Side-chain substitutions in a nanobody against a phage head-tail connector protein

The target was the phage gp6-like head-tail connector protein from Lactobacillales, or possibly one domain of it: MVPITAEITKEYKELYVKESGLGVESDEVFKNNLTNAYQYVIEHSDDFDITKDRTGKMLVFDRARYVRANASELFYQNFLPDLNSFGFKLAMERDTSAS

The starting binder was a nanobody of 120 residues: QVQLQESGGGLVQPGGSLRLSCAASGLTFIPDTMSWYRQAPGKERELVATTLSISGSTQYADSVKGRFTISRDNAKNTVSLQMNSLKPEDTAVYYCNLVFIDPRYEEWYWGQGTQVTVSS

Predicted complex (target, then binder):
Amino acid sequence: MVPITAEITKEYKELYVKESGLGVESDEVFKNNLTNAYQYVIEHSDDFDITKDRTGKMLVFDRARYVRANASELFYQNFLPDLNSFGFKLAMERDTSAS
Amino acid sequence: QVQLQESGGGLVQPGGSLRLSCAASGLTFIPDTMSWYRQAPGKERELVATTLSISGSTQYADSVKGRFTISRDNAKNTVSLQMNSLKPEDTAVYYCNLVFIDPRYEEWYWGQGTQVTVSS
């Protein structure tokens, strides 16, 4: 598990947070939310380098935004196939690399 | 147009009760979540209570569990917050929030806020 950096946190905020207008959570809260989201994704798929795998990073961002919207129940329903496909992709990459 | 208007704030003594209401207009679809947040001077905005439209499930901040109850009236497009056993630390501006969210899209809407002051 690669630590969530300030650069990843800034990228997330630029995509999803610009429109809140009325005070927002601190950077530490966003970083913690993204860290928890990363843990959730690897538990439901496999470990990966978030700085190198864009598919995994976007799944982490999607998990984080659903949790922030108080809609985490909907994330599981909407993203279970994507999590499974991502885990399969990572397993295939390990087999190819290990050969 | 989606617009949110809060009402029901005011001054109350410790141990008192207030009921906040949020009227939503301009809705084309039912929002995925409806929530109450609050912000005291010099503090970050914090979630107070939320309800998920599809399941009706609710979540509360630990500081308000057992004292506050979120409810909604779909016929009037309103969400309410019943606040009992109020304490001085509940003093804040309370904001209504709606979120529409799907795998590729999200929209957040906020009311202008209603002041709740709990003071002797």
């Amino acid at each position: 598990m690669v630590p969530i950096t300030a650069e990843i946190t800034k990228e997330y905020k630029e995509l999803y947070v610009k429109e809140s207008g009325l005070g927002v959570e601190s950077d530490e809260v966003f970083k913690n939310n993204l860290t928890n989201a990363y843990q959730y994704v690897i538990e439901h798929s496999d470990d990966f380098d978030i700085t190198k795998d864009r598919t995994g990073k976007m799944l982490v961002f999607d998990r984080a935004r659903y949790v922030r919207a108080n809609a985490s129940e909907l994330f599981y329903q909407n993203f279970l196939p994507d999590l499974n496909s991502f885990g399969f992709k990572l397993a295939m990459e390990r087999d190819t690399s290990a050969s | 147009q989606v617009q949110l208007q809060e009402s029901g704030g005011g001054l109350v003594q410790p141990g008192g009760s207030l009921r906040l209401s949020c009227a939503a207009s301009g809705l084309t679809f039912i929002p995925d979540t409806m929530s109450w947040y609050r912000q005291a001077p010099g503090k970050e905005r914090e979630l107070v209570a939320t309800t998920l439209s599809i399941s009706g499930s609710t979540q509360y901040a630990d500081s308000v569990k057992g004292r506050f109850t979120i409810s909604r009236d779909n016929a009037k497009n309103t969400v309410s917050l019943q606040m009992n056993s109020l304490k001085p630390e509940d003093t804040a501006v309370y904001y209504c929030n709606l979120v529409f969210i799907d795998p590729r899209y999200e929209e957040w809407y906020w009311g202008q806020g209603t002041q709740v002051t709990v003071s002797s």

The site comprised the target's Glu19 to Leu22 and a largely helical stretch from Asp62 to Phe79, with Asn70 in a loop. The nanobody's CDR1 and CDR2 loops lay over target residues Ala69 to Leu74, CDR3 reached Arg65 and Tyr66, and the framework met Leu22 and Asn70. Numbering is sequential along each chain and follows no antibody scheme. All structures and changes in binding were computed predictions, not measurements.

In trial 1, P103N/W108V was expected to weaken binding greatly. The binder's Pro103 had rested against target Asn78 and Phe79, and its Trp108 against Arg68 and Ala69. The variant could not be placed reliably on the target, so neither substitution could be singled out. The starting design remained the running best.

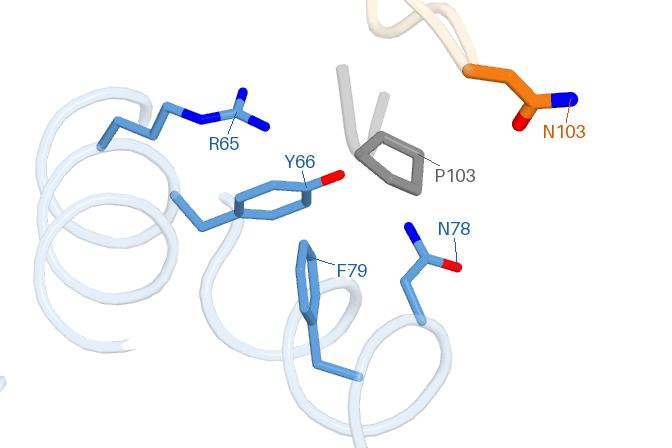
P103N laid onto the earlier pose near target Arg65, Tyr66, Asn78 and Phe79, with the old side chain gray, the new one orange and target residues blue. Each close-up shows one of several predicted models, with close polar atoms joined by dashes; the description keeps to bonds found in a majority of the models.

In trial 2, D102N/R104Q probably improved binding, and on that prediction it became the running best. Binder residue 102 kept its backbone hydrogen bonds to target Arg65 and Tyr66, and residue 104 still only grazed Arg65. The contacts did not explain the gain, although removing a positive charge near Arg65 may have helped.

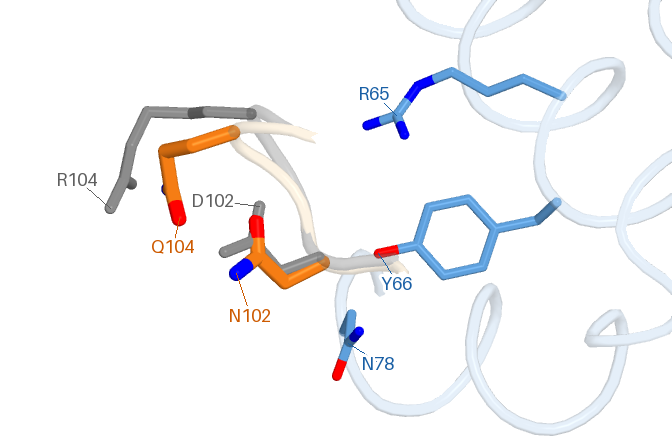
D102N/R104Q beside target Arg65, Tyr66 and Asn78.

With T33L/E106H in trial 3, binding was likely to be much poorer, and the pair was dropped. The binder gave up Thr33, which had hydrogen-bonded to the backbone of target Ala69, and Glu106, which had formed a salt bridge with Arg65. No dependable model of the complex emerged to show what their replacements did.

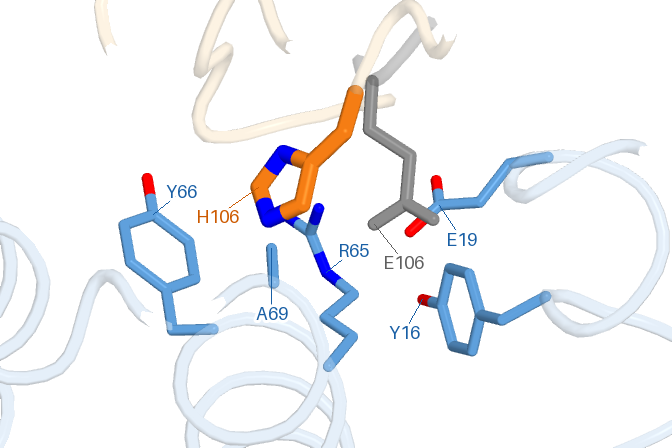
E106H near target Glu19, Arg65, Tyr66 and Ala69.

In trial 4, L52Y/Y105K was expected to weaken binding sharply and was discarded. The binder's Leu52 had fitted against target Ala71, Glu73 and Leu74, whereas tyrosine only brushed Ala71, perhaps because its ring was too large for that space. A new backbone hydrogen bond from binder Lys105 to target Arg65 did not rescue the pair.

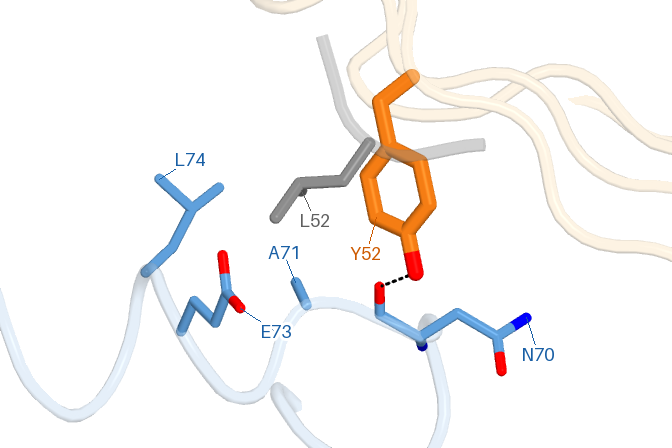
L52Y beside target Asn70, Ala71, Glu73 and Leu74.

In trial 5, T33I/T50S probably made little difference to modelled binding and was not kept. Binder Ile33 lacked threonine's hydrogen bond to target Ala69 but lay against Asn70 and Ala71, while Ser50 preserved contact with Asn70. Elsewhere, new packing around target Ser20 and Leu22 may have offset losses that included the hydrogen bond from binder Ser35 to Asn70.

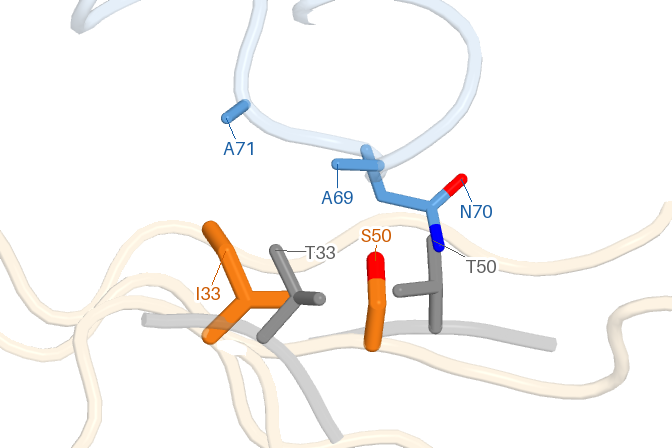
T33I/T50S beside target Ala69, Asn70 and Ala71.

With T33V/E106I in trial 6, binding was likely to be better, and both substitutions entered the running best. Binder Val33 sat against target Asn70 and Ala71. At 106, isoleucine gave up the salt bridge but touched Tyr66 as well as Arg65, and the binder's Tyr37 and Arg45 gained packing with target Leu22. An aromatic ring and the aliphatic stem of arginine both offer nonpolar surface, which plausibly suited isoleucine, though the credit could not be divided between the substitutions.

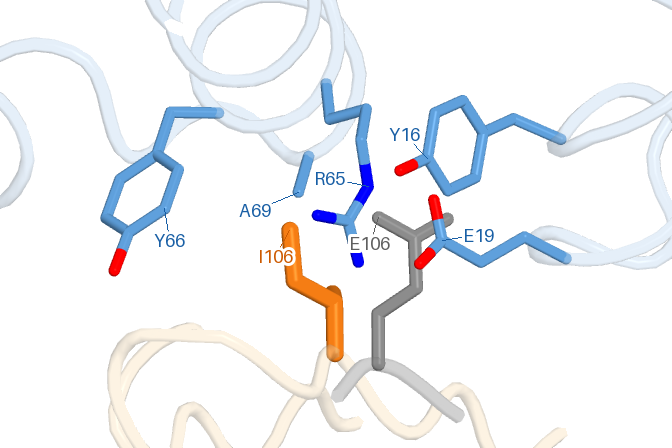
E106I near target Glu19, Arg65, Tyr66 and Ala69.

In trial 7, V33H was expected to weaken binding severely, so valine stayed. The histidine formed a hydrogen bond to the backbone of target Asn70, but the binder's Leu47 and Thr50 lost contact with that residue, and its Leu52 parted from Glu73. The larger ring appeared to gain its bond at the expense of the surrounding fit.

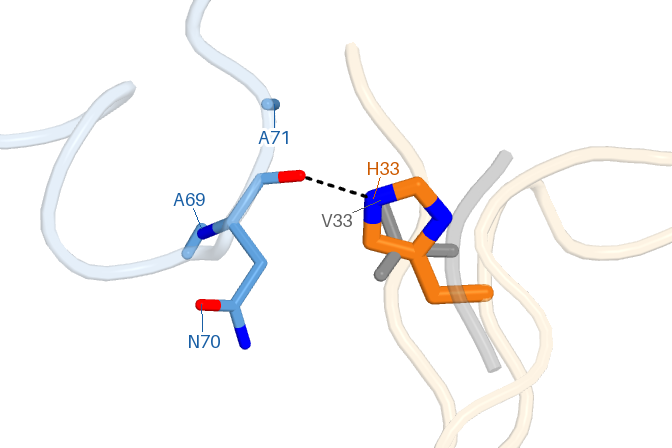
V33H beside target Ala69, Asn70 and Ala71.

In trial 8, P103F probably improved binding, according to the prediction, and was carried forward. Like the proline in the running best, Phe103 made a backbone hydrogen bond to target Tyr66, but it also leaned against Asn78. That added surface may account for the gain. Contact with target Leu74 also shifted from the binder's Leu52 to its Ile101.

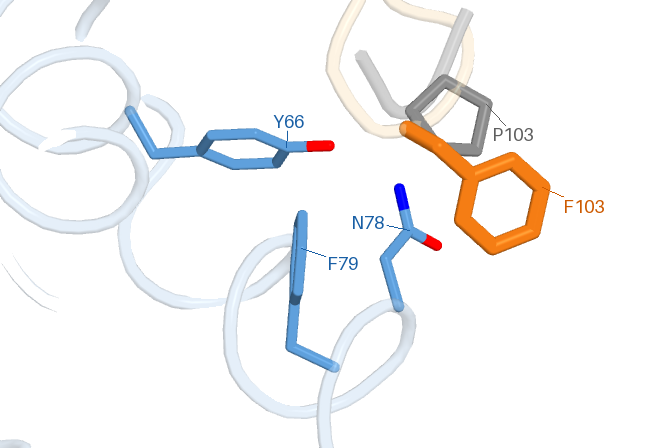
P103F beside target Tyr66, Asn78 and Phe79.

With T50I/W108V in trial 9, binding was likely to be far poorer, and the variant was rejected. Binder Thr50 had touched target Asn70, and Trp108 by now spanned Glu19, Ser20, Leu22, Arg68 and Ala69. As in trial 1, the model found no convincing placement. Valine was plausibly too small to replace the indole ring, although W108V had a partner substitution both times.

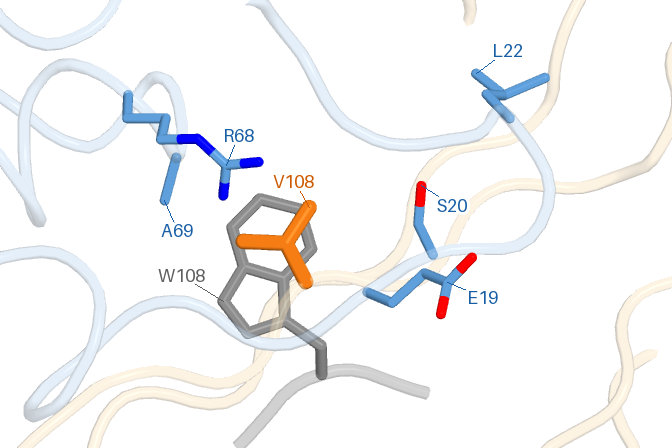
W108V among target Glu19, Ser20, Leu22, Arg68 and Ala69.

In trial 10, I106F was expected to leave binding about as it was, and isoleucine was retained. Phenylalanine kept the contacts with target Arg65 and Tyr66 and extended to Ala69. The position seemed to accept a larger hydrophobic group without rewarding it.

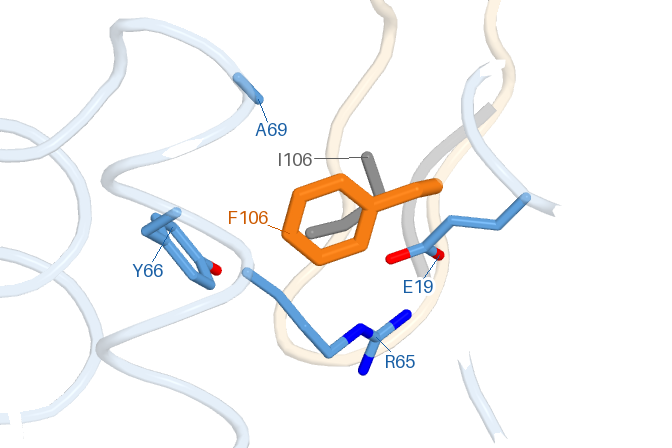
I106F near target Glu19, Arg65, Tyr66 and Ala69.

In trial 11, D32V/T50N probably impaired binding in the model and was set aside. Binder Asp32 had lain against target Leu74, which valine scarcely reached, while Asn50 maintained the contact with Asn70. The visible loss was at position 32, but either substitution could have contributed.

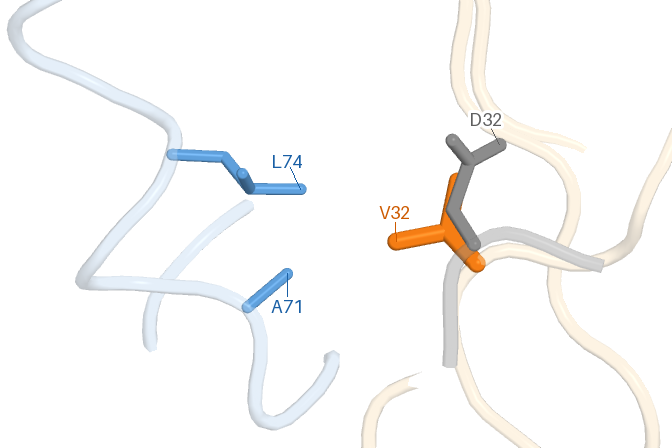
D32V beside target Ala71 and Leu74.

With Q104H in trial 12, binding was likely to be comparable, and the running best stood. Histidine preserved the backbone hydrogen bond to target Arg65, added a hydrogen bond to Asp62 and touched Phe79. Why these additions brought no predicted benefit was unclear.

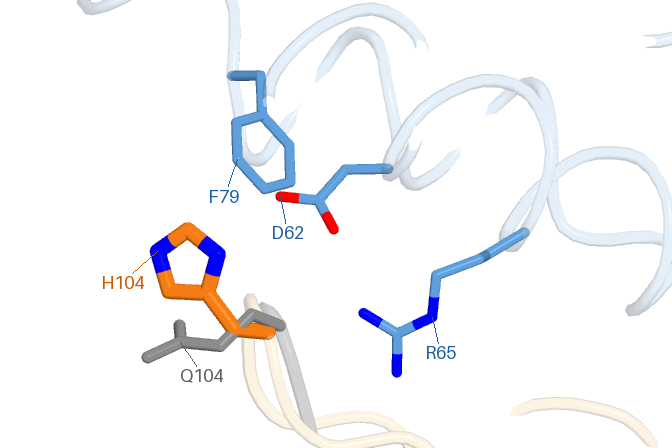
Q104H beside target Asp62, Arg65 and Phe79.

In trial 13, F103Y was expected to leave binding essentially unchanged and was not adopted. Tyrosine reproduced the backbone bond to target Tyr66 and the contact with Asn78, so its hydroxyl seemed to add little. Binder Gln104 gained a hydrogen bond to target Asp62, again without evident benefit.

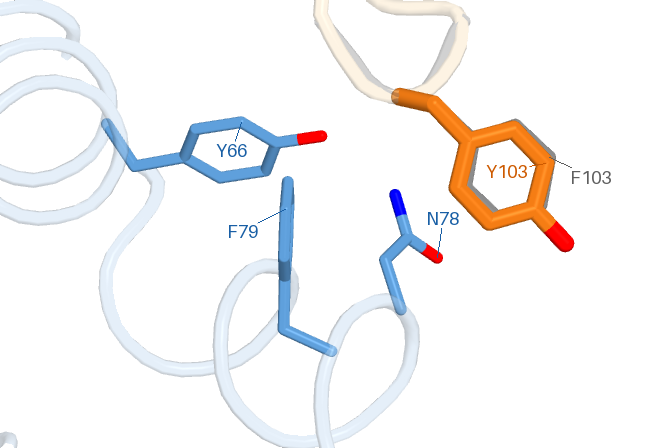
F103Y beside target Tyr66, Asn78 and Phe79.

In trial 14, D32N/Q104Y probably impaired computed binding and was dropped. Binder Asn32 still met target Leu74, and Tyr104 kept the backbone bond to Arg65 while reaching Phe79, but the binder's Val33 lost contact with Ala71. Together with trial 11, this suggested a preference for aspartate at 32, though neither trial isolated it.

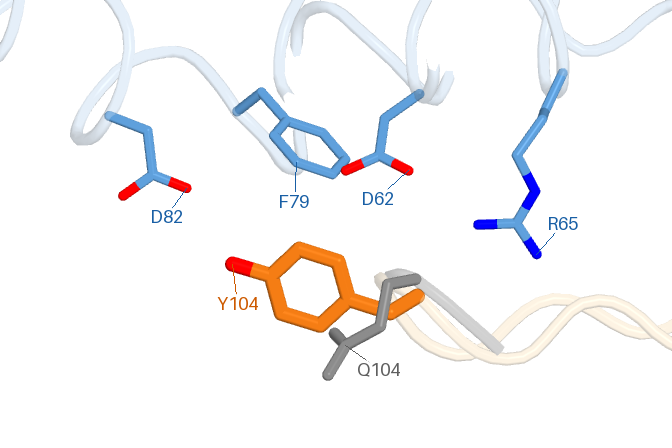
Q104Y near target Asp62, Arg65, Phe79 and Asp82.

With I54V in trial 15, binding was likely to be similar, and isoleucine stayed. Both side chains merely skimmed target Gln77, as befitted a position at the rim of the interface.

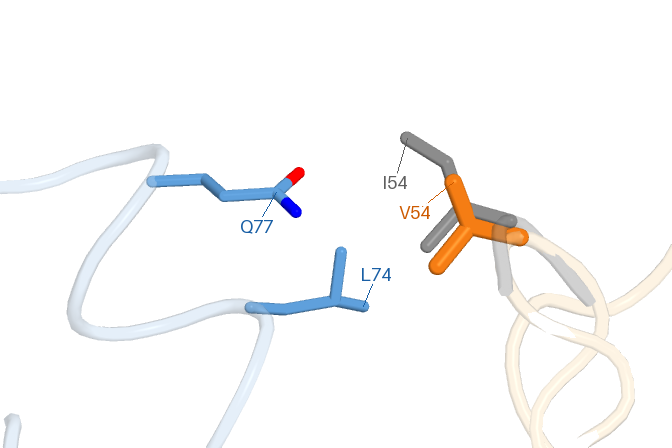
I54V near target Leu74 and Gln77.

In trial 16, L52Y/Q104D was expected to weaken binding greatly and was rejected. Binder Asp104 kept the backbone bond to target Arg65. Tyr52 exchanged leucine's contact with target Glu73 for packing against Asn70 and a hydrogen bond to its backbone. Meanwhile the binder's Thr50 lost Asn70, and its Ser55 and Ser57 lost their hydrogen bonds to Glu73. As in trial 4, tyrosine seemed to disturb the seating of CDR2.

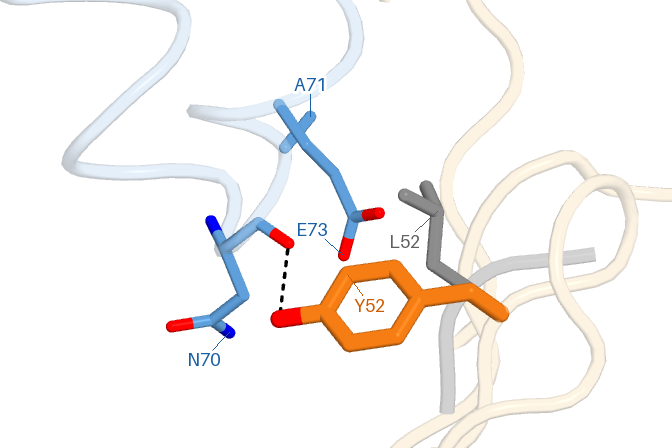
L52Y beside target Asn70, Ala71 and Glu73.

In trial 17, S55G/I106L probably made no real difference to predicted binding and was not kept. Binder Leu106 covered target Arg65 and Tyr66 as isoleucine had. Glycine removed the hydrogen bond from position 55 to target Glu73, suggesting that this bond was dispensable.

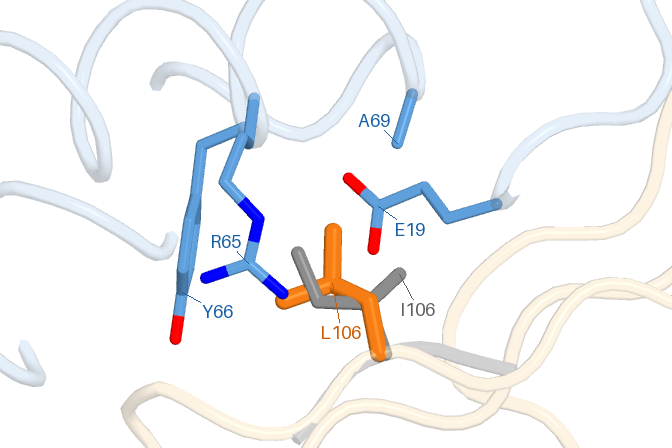
I106L near target Glu19, Arg65, Tyr66 and Ala69.

With I54S/W108Y in trial 18, binding was likely to be comparable, and the running best was unchanged. Binder Ser54 remained peripheral. Tyr108 lost target Leu22 and Arg68 but still covered Glu19, Ser20 and Ala69, and it hydrogen-bonded to the Ala69 backbone. Another aromatic ring could apparently do much of tryptophan's work.

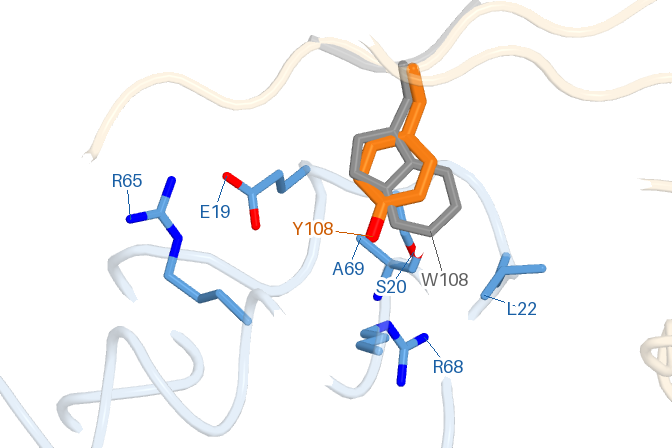
W108Y among target Glu19, Ser20, Leu22, Arg68 and Ala69.

The best design overall came from trial 8 and carried T33V/D102N/P103F/R104Q/E106I. Its interface was modelled with confidence, and it was predicted to bind far better than the starting nanobody. Its sequence was: QVQLQESGGGLVQPGGSLRLSCAASGLTFIPDVMSWYRQAPGKERELVATTLSISGSTQYADSVKGRFTISRDNAKNTVSLQMNSLKPEDTAVYYCNLVFINFQYIEWYWGQGTQVTVSS

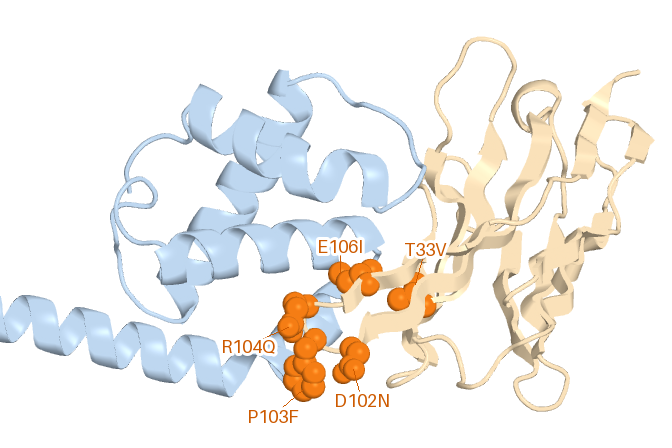
The final complex, with the target pale blue, the binder pale orange and side chains that differ from the start as orange spheres.

Against this target, the predictions favored a CDR3 rich in nonpolar surface. That meant tryptophan or tyrosine at binder position 108 over target Glu19, Ser20 and Ala69; isoleucine, leucine or phenylalanine at 106 against Arg65 and Tyr66; and phenylalanine or tyrosine at 103 beside Asn78. Neutral amides at 102 and 104 were favored as a pair, and backbone hydrogen bonds tied the loop to target Arg65 and Tyr66.

Around target Asn70 to Leu74, the predictions favored compact binder side chains: a beta-branched residue such as valine at 33, threonine or serine at 50, leucine at 52 and, less certainly, aspartate at 32. The best design also kept hydrogen bonds from binder Tyr37 to target Asn70 and from binder Ser57 to target Glu73. The predictions argued against histidine at 33 and, on the evidence of paired substitutions, tyrosine at 52 and valine at 108. A new hydrogen bond did not make up for disrupting the contacts around it.